Minibinder design against an archaeal Gins51 C-terminal domain-containing protein

Target, from Candidatus Verstraetearchaeota: MYKKLIEIWLNEKNNKELQEIPQNFIEEMKIYLEKLKEDRESLRKLNEIEIKRVKLLLEKIIKIRKEKIVLKSIESAIDIFDEFIILLEKKTESPKRILVRILQDVSSFIGIDGKTYGPYKAEDVVSLPSQNAEVLIKRGVAIPIDRRPE

Starting binder, 68 residues: SNDMKLLITLLYELMRALKQGDFEEAEKVEEIAEKELKDPEYAKDFEEEKREMKEDYEEAFEEMAKEQ

The site is a helical surface of the target. One part runs from Tyr2 to Asn14 and exposes Ile6, Trp9 and Leu10. The other runs from Lys45 to Lys60, with Leu46 and Ile49 among mostly basic neighbours. The binder meets them with its first and third helices. All structures and predicted changes in binding come from computation, and none is confirmed by measurement.

Each candidate is made from the best binder so far, called the parent sequence, and is compared with it. Its mutations carry forward only if it ranks better.

The first candidate, Tyr12Lys with Glu49Gln, ranks worse than the starting binder. Lys12, on the first helix, still rests against target Lys3, but now brings like charges together. Gln49, on the third helix, keeps the contact with target Trp9 while trading the glutamate's salt bridges to target Arg53 and Lys60 for a hydrogen bond to Arg53. Both mutations probably weaken the charge match.

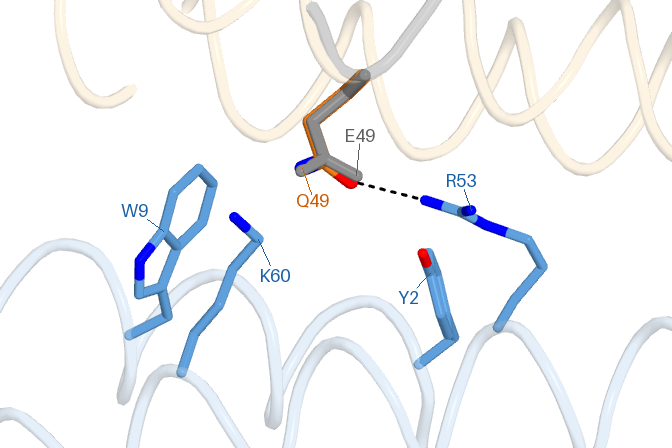
Glu49Gln near target Trp9, Arg53 and Lys60, with the old side chain gray, the new one orange and target residues blue. Dashes in these pictures mark polar contacts in a single prediction; the discussion ignores those that don't recur across predictions.

Tyr57Ile with Glu63Tyr scores below the parent sequence. On the third helix, Tyr57 covers target Leu46 and Ile49, which the shorter isoleucine only grazes. Tyr63 lies against target Lys45 but cannot replace the glutamate's salt bridge. Binder Met15 and Phe61 also lose contacts, suggesting a wider loosening.

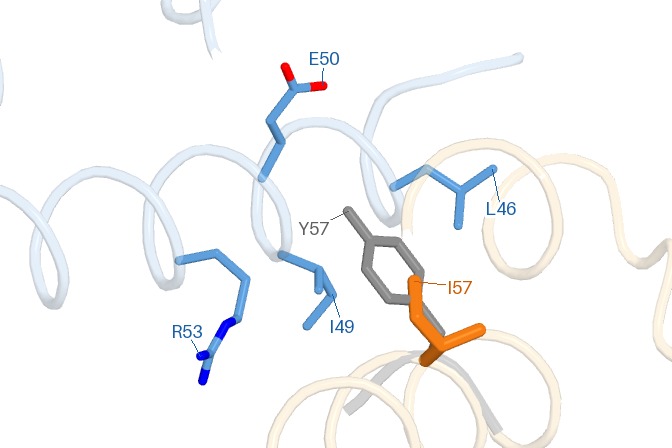
Tyr57Ile beside target Leu46 and Ile49.

Lys19Glu with Glu49Arg is predicted to be severely damaging. The candidate yields no reliable model of the complex. In the parent sequence, Lys19 on the first helix pairs with target Glu50, and Glu49 with target Arg53 and Lys60, so both reversals would plausibly turn attraction into repulsion.

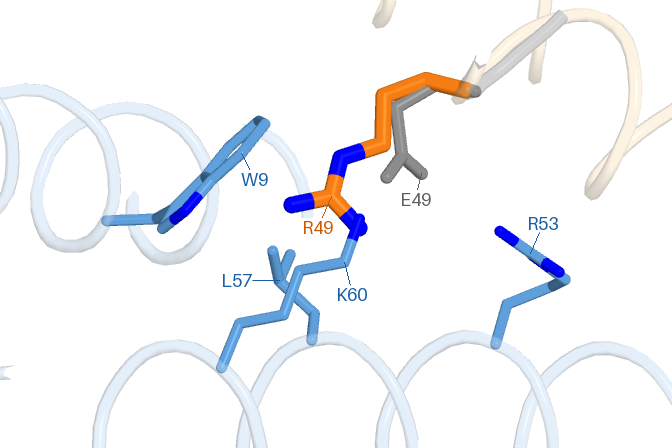
Glu49Arg laid onto the parent pose, near target Trp9, Arg53 and Lys60.

A candidate carrying Lys19Tyr and Glu49Ala ranks worse. Tyr19 finds target Leu46 but gives up the salt bridge to target Glu50, which binder Met15 also stops touching. Ala49 holds no lasting contact with the target. The new hydrophobic contact apparently does not make up for the lost charge pairs.

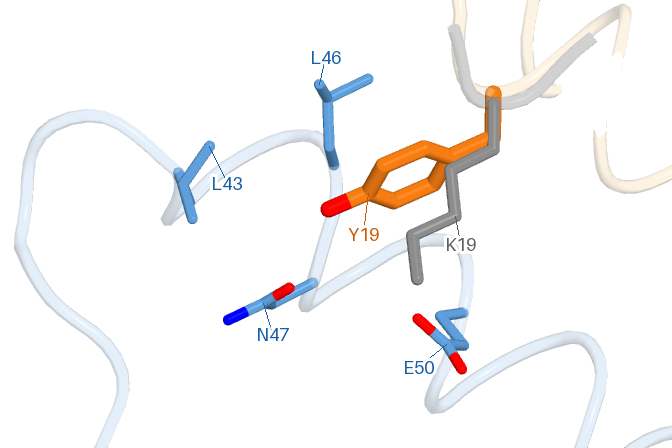
Lys19Tyr near target Leu46 and Glu50.

Ile8Tyr with Asp45Trp scores far below the parent sequence. Its placement on the target is uncertain, so only the old contacts can be read. Ile8, on the first helix, nestles among target Lys3, Ile6 and Glu7, while Asp45, on the third, touches target Trp9 and pairs with target Lys13. Large rings may crowd these spots, and tryptophan also removes the charge.

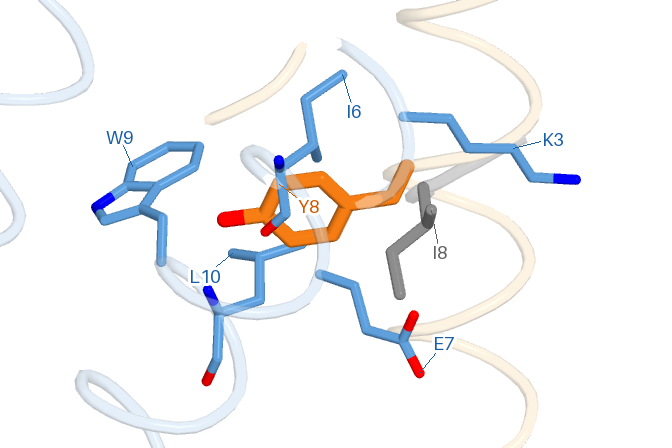
Ile8Tyr laid onto the parent pose, among target Lys3, Ile6, Glu7 and Leu10.

Glu52Asp with Ala60Ser ranks much worse. No dependable pose emerges, although both third-helix mutations look mild. Aspartate shortens the side chain that pairs with target Arg53, and serine puts a hydroxyl where alanine meets the hydrophobic target Ile49. These contacts do not readily explain so large a drop.

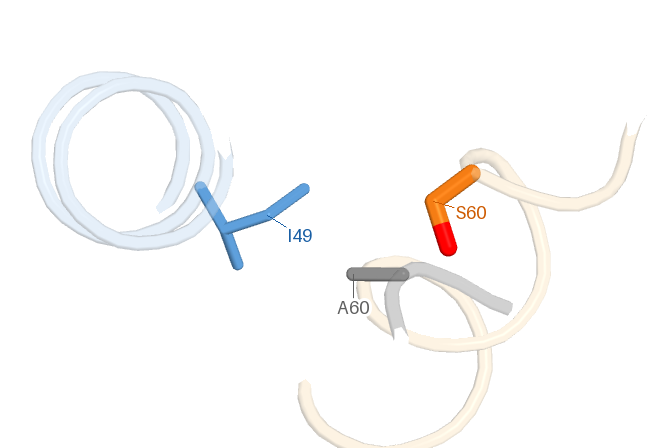
Ala60Ser laid onto the parent pose, beside target Ile49.

Together, Ile8Leu and Tyr12Glu are predicted to be damaging. Leu8 keeps target Ile6 and Glu7 but shifts from target Lys3 toward Leu10. Glu12 gains a salt bridge to that lysine, while binder Tyr42 loses touch with target Asn14. The added charge pair is not enough, perhaps because the tyrosine ring or the branched shape of isoleucine fits better.

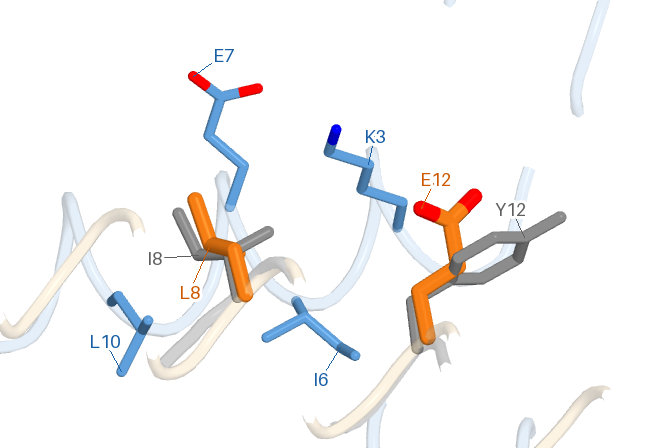
Ile8Leu and Tyr12Glu against target Lys3, Ile6, Glu7 and Leu10.

With Leu7Gln and Leu11Val, the candidate scores far below the parent sequence. The model cannot place it with confidence. These first-helix leucines cover target Leu10 and Ile6, respectively. Glutamine is polar, and valine is shorter and less suited to a helix, so either could undermine the hydrophobic patch.

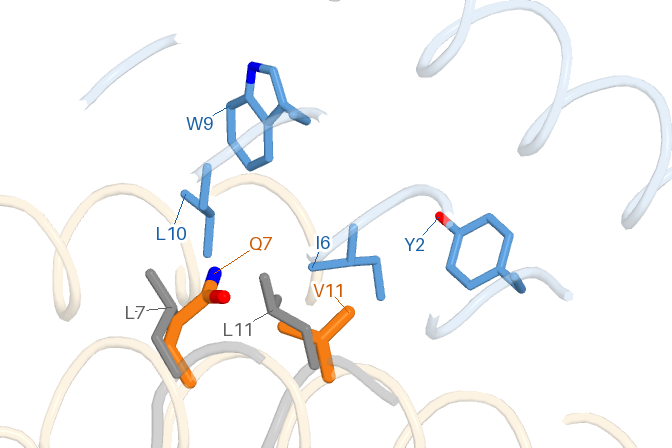
Leu11Val and Leu7Gln near target Ile6 and Leu10.

Ile8Val with Glu49Asp is predicted to be tolerated, ranking about level with the parent sequence, which stays in place. Val8 touches the same target residues as isoleucine. Asp49 loses target Trp9 but retains the salt bridges to target Arg53 and Lys60. Nearby, binder Met53 gains a contact with that arginine and binder Asp56 loses its bridge to it, while binder Tyr42 leaves target Asn14. Charge seems to matter more than length at position 49.

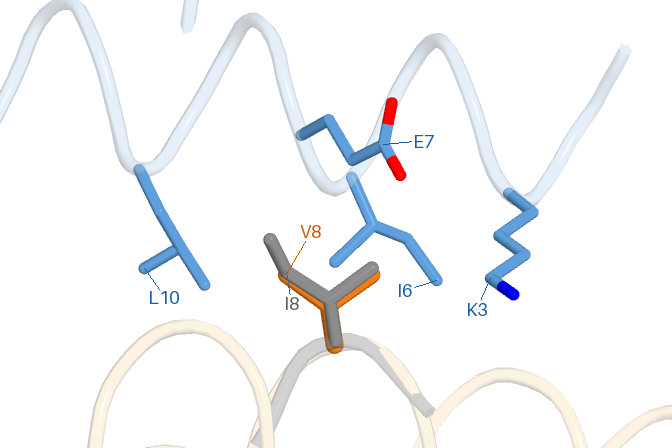
Ile8Val among target Lys3, Ile6, Glu7 and Leu10.

Met4Phe with Ile8Gly ranks worse. Near the start of the first helix, Phe4 keeps methionine's contact with target Leu10 and extends to target Asn11 and Asn14. Gly8, however, only skims the target, and binder Asp45 comes away from target Trp9. The gap left by isoleucine, or the flexibility of glycine, may outweigh anything the ring adds.

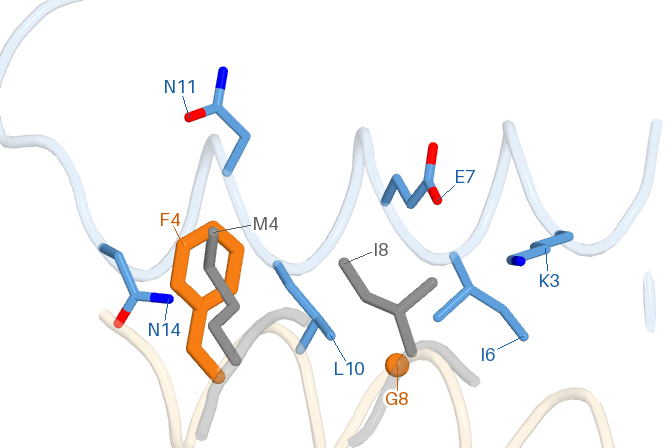
Met4Phe and Ile8Gly near target Ile6, Leu10, Asn11 and Asn14.

Leu7Ser with Met53Gln is predicted to be strongly damaging. No trustworthy complex is obtained. Serine removes the hydrophobic cover over target Leu10, echoing the earlier polar substitution at position 7. Met53, on the third helix, only brushes target Tyr2 and Arg53, though it might also support the binder's own fold.

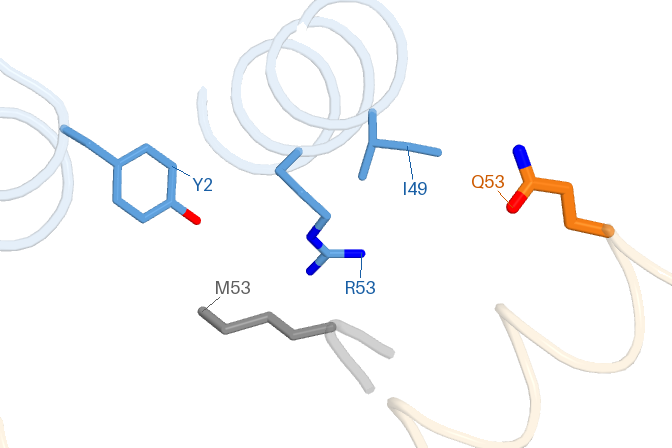
Met53Gln laid onto the parent pose, near target Tyr2, Ile49 and Arg53.

Met15Phe with Phe61Tyr ranks better and becomes the parent sequence. Phe15, on the first helix, keeps target Tyr2 and Glu50 while letting go of target Arg53. Tyr61, on the third, lies on target Leu46 as phenylalanine does. With no new partners, the gain may reflect a rigid ring fitting better beside Tyr2, or a hydroxyl suiting the interface edge. The two effects cannot be separated.

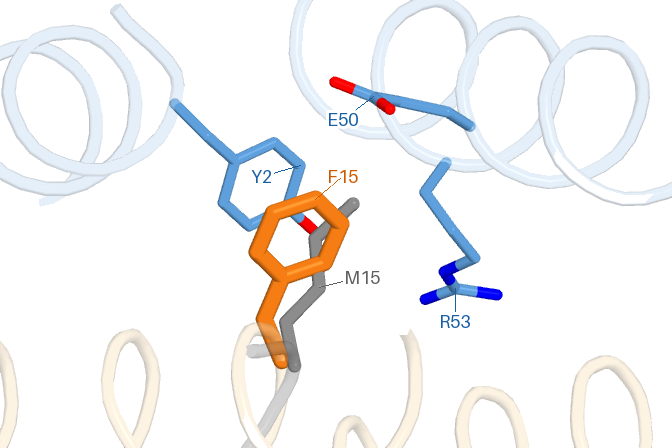
Met15Phe beside target Tyr2, Glu50 and Arg53.

Asp3Glu with Thr9Asp scores above the new parent sequence, and both first-helix mutations carry forward. Position 3 has no stable target contact before or after. Thr9 has none either, but Asp9 forms a salt bridge to target Lys3, while binder Ile8 loses a contact with target Leu10. The bridge is the likeliest source of the gain, and it comes without sacrificing binder Tyr12.

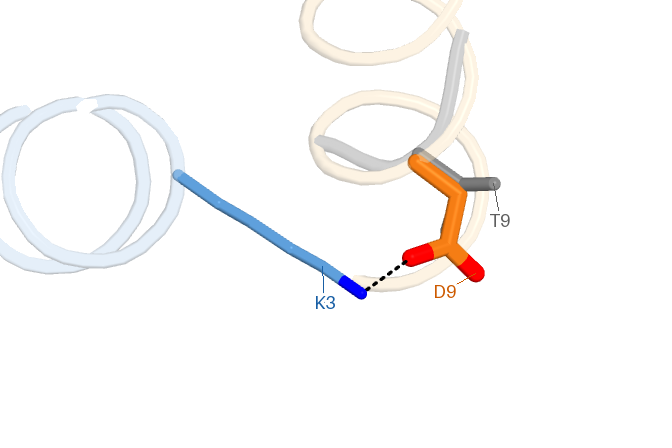
Thr9Asp next to target Lys3.

The pairing of Leu11Met and Glu49Ala ranks worse. Met11 keeps target Ile6 and also reaches target Trp9, but Ala49 forfeits the salt bridges and only grazes target Arg53. Farther along the third helix, binder Ala60 and Met64 lose target Ile49 and Lys45, respectively. Removing the acid probably costs more than methionine can return.

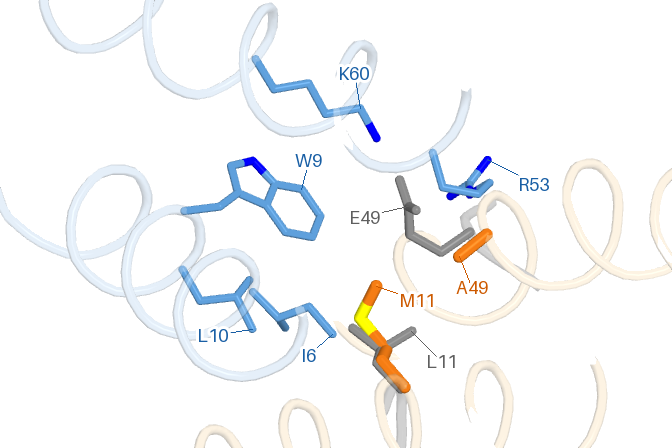
Leu11Met and Glu49Ala near target Ile6, Trp9, Arg53 and Lys60.

Asp45Gln with Glu49Tyr scores well below the parent sequence, a large drop. Gln45 touches target Lys13 without a salt bridge and leaves target Trp9. Tyr49 stays against Trp9 and hydrogen bonds to target Tyr2, but no longer pairs with target Arg53 or Lys60. Neutral contacts appear to be poor substitutes for acids on this basic surface.

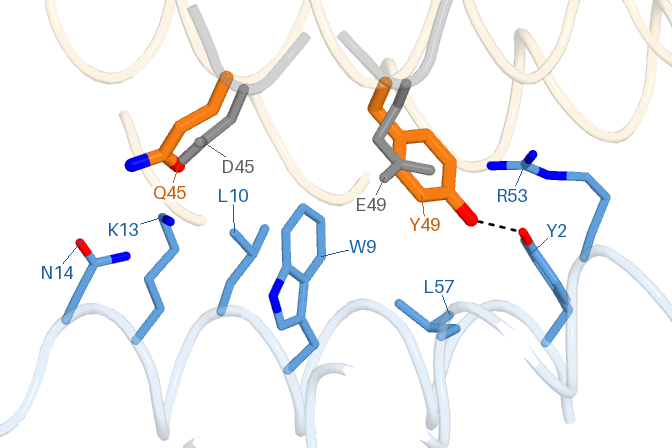
Glu49Tyr and Asp45Gln near target Tyr2, Trp9, Lys13 and Arg53.

Phe15Met with Tyr61Met ranks far worse. Met15 meets target Tyr2 and Glu50 just as the ring does, but Met61 loses its hold on target Leu46. Binder Lys19 picks up target Leu46 and Asn47, while binder Asp56 parts from target Ile49 and its salt bridge with target Lys52. Since Met15 only restores the starting residue, the size of the drop suggests that an aromatic ring at 61 matters too.

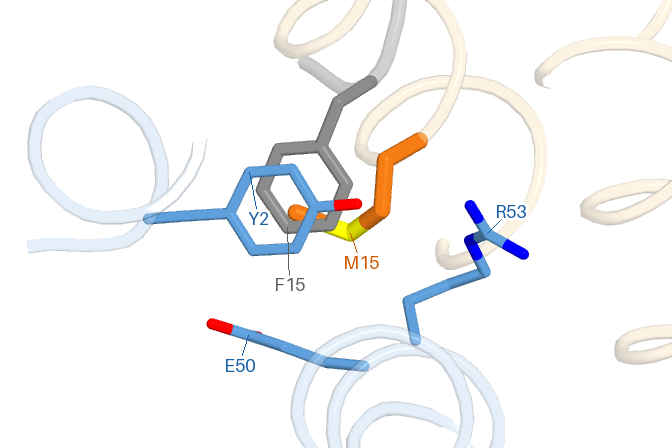
Phe15Met beside target Tyr2, Glu50 and Arg53.

Gln20Ala with Glu52Gly is predicted to be advantageous, and this candidate becomes the parent sequence. Position 20, on the first helix, makes no persistent target contact in either form. Gly52 replaces the salt bridge to target Arg53 with a backbone hydrogen bond. The contacts do not clearly explain the gain. Glycine may make room for the arginine, or alanine may steady its helix. The earlier drop with Glu52Asp and Ala60Ser therefore cannot simply be put down to a lost bridge.

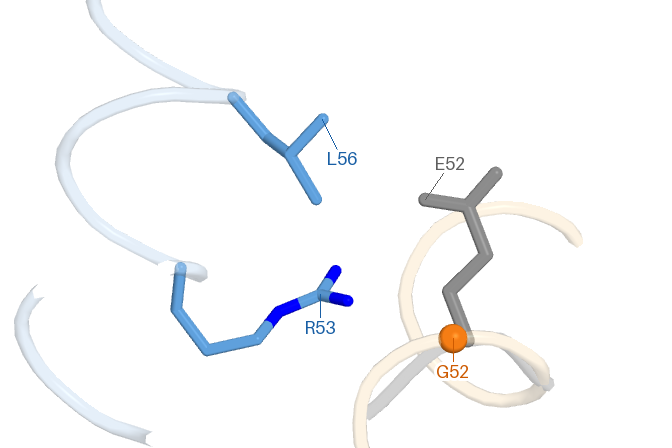
Glu52Gly near target Arg53 and Leu56.

Phe15Val with Glu49Lys is predicted to be severely damaging. The binder's position is left unresolved. Valine would offer less surface to target Tyr2 and Glu50, and lysine would face the positive charges of target Arg53 and Lys60, a likely repulsion like that proposed for arginine here.

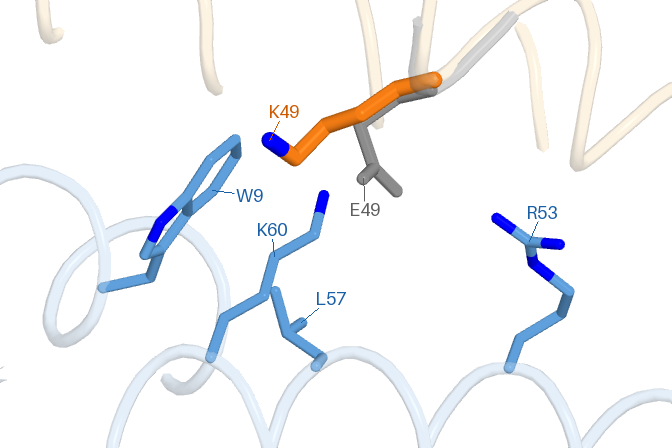
Glu49Lys laid onto the parent pose, near target Trp9, Arg53 and Lys60.

Leu11Lys with Asp45Ser scores far below the parent sequence. Lys11 still touches target Ile6 but brings a charge into a hydrophobic patch. Ser45 loses the bridge to target Lys13 and hardly reaches target Trp9. Binder Glu49 also leaves target Trp9 and Lys60 and hydrogen bonds to target Tyr2, so the disturbance seems to spread beyond the mutated positions.

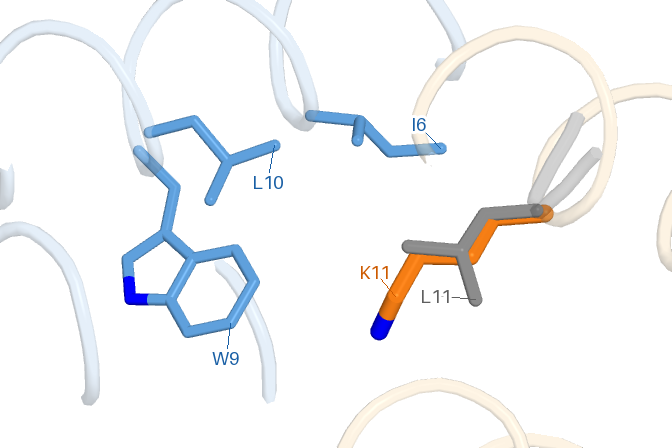
Leu11Lys near target Ile6, Trp9 and Leu10.

The best design overall carries Asp3Glu, Thr9Asp, Met15Phe, Gln20Ala, Glu52Gly and Phe61Tyr. It ranks far better than the starting binder, and its interface is predicted with confidence.

Final binder: SNEMKLLIDLLYELFRALKAGDFEEAEKVEEIAEKELKDPEYAKDFEEEKRGMKEDYEEAYEEMAKEQ

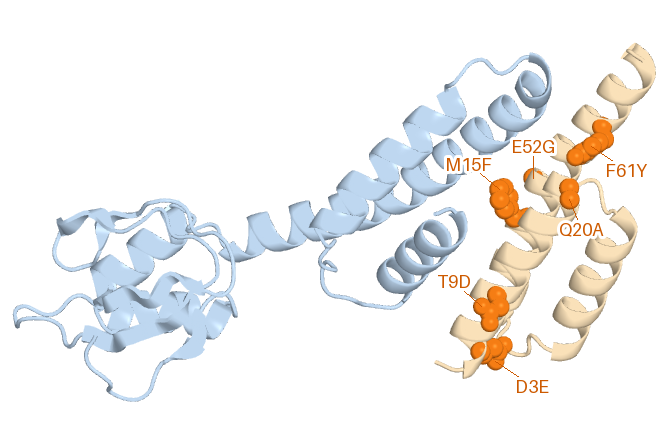
The final complex, with the target pale blue, the binder pale orange and side chains that differ from the start shown as orange spheres.

The predictions favor hydrophobic contacts bordered by matched charges, although paired mutations leave each individual preference an inference. On the binder's first helix, they favor leucines at 7 and 11 over target Leu10 and Ile6, isoleucine or valine at 8, and aromatic rings at 12 and 15 near target Tyr2. Asp9 and Lys19 complement target Lys3 and Glu50.

On the third helix, the most consistent preference is an acid at 49, facing target Arg53 and Lys60, followed by Asp45 facing target Lys13. The best design also keeps Asp56 and Glu63 against basic target residues, while position 52 can do without a side chain. Rings at 57 and 61, with Ala60 and Met64, cover target Leu46 and Ile49. The predictions argue against neutralizing 45 or 49, making 49 positive, placing polar residues at 7 or 11, using glycine or a bulky ring at 8, and removing the rings at 12, 15, 57 or 61.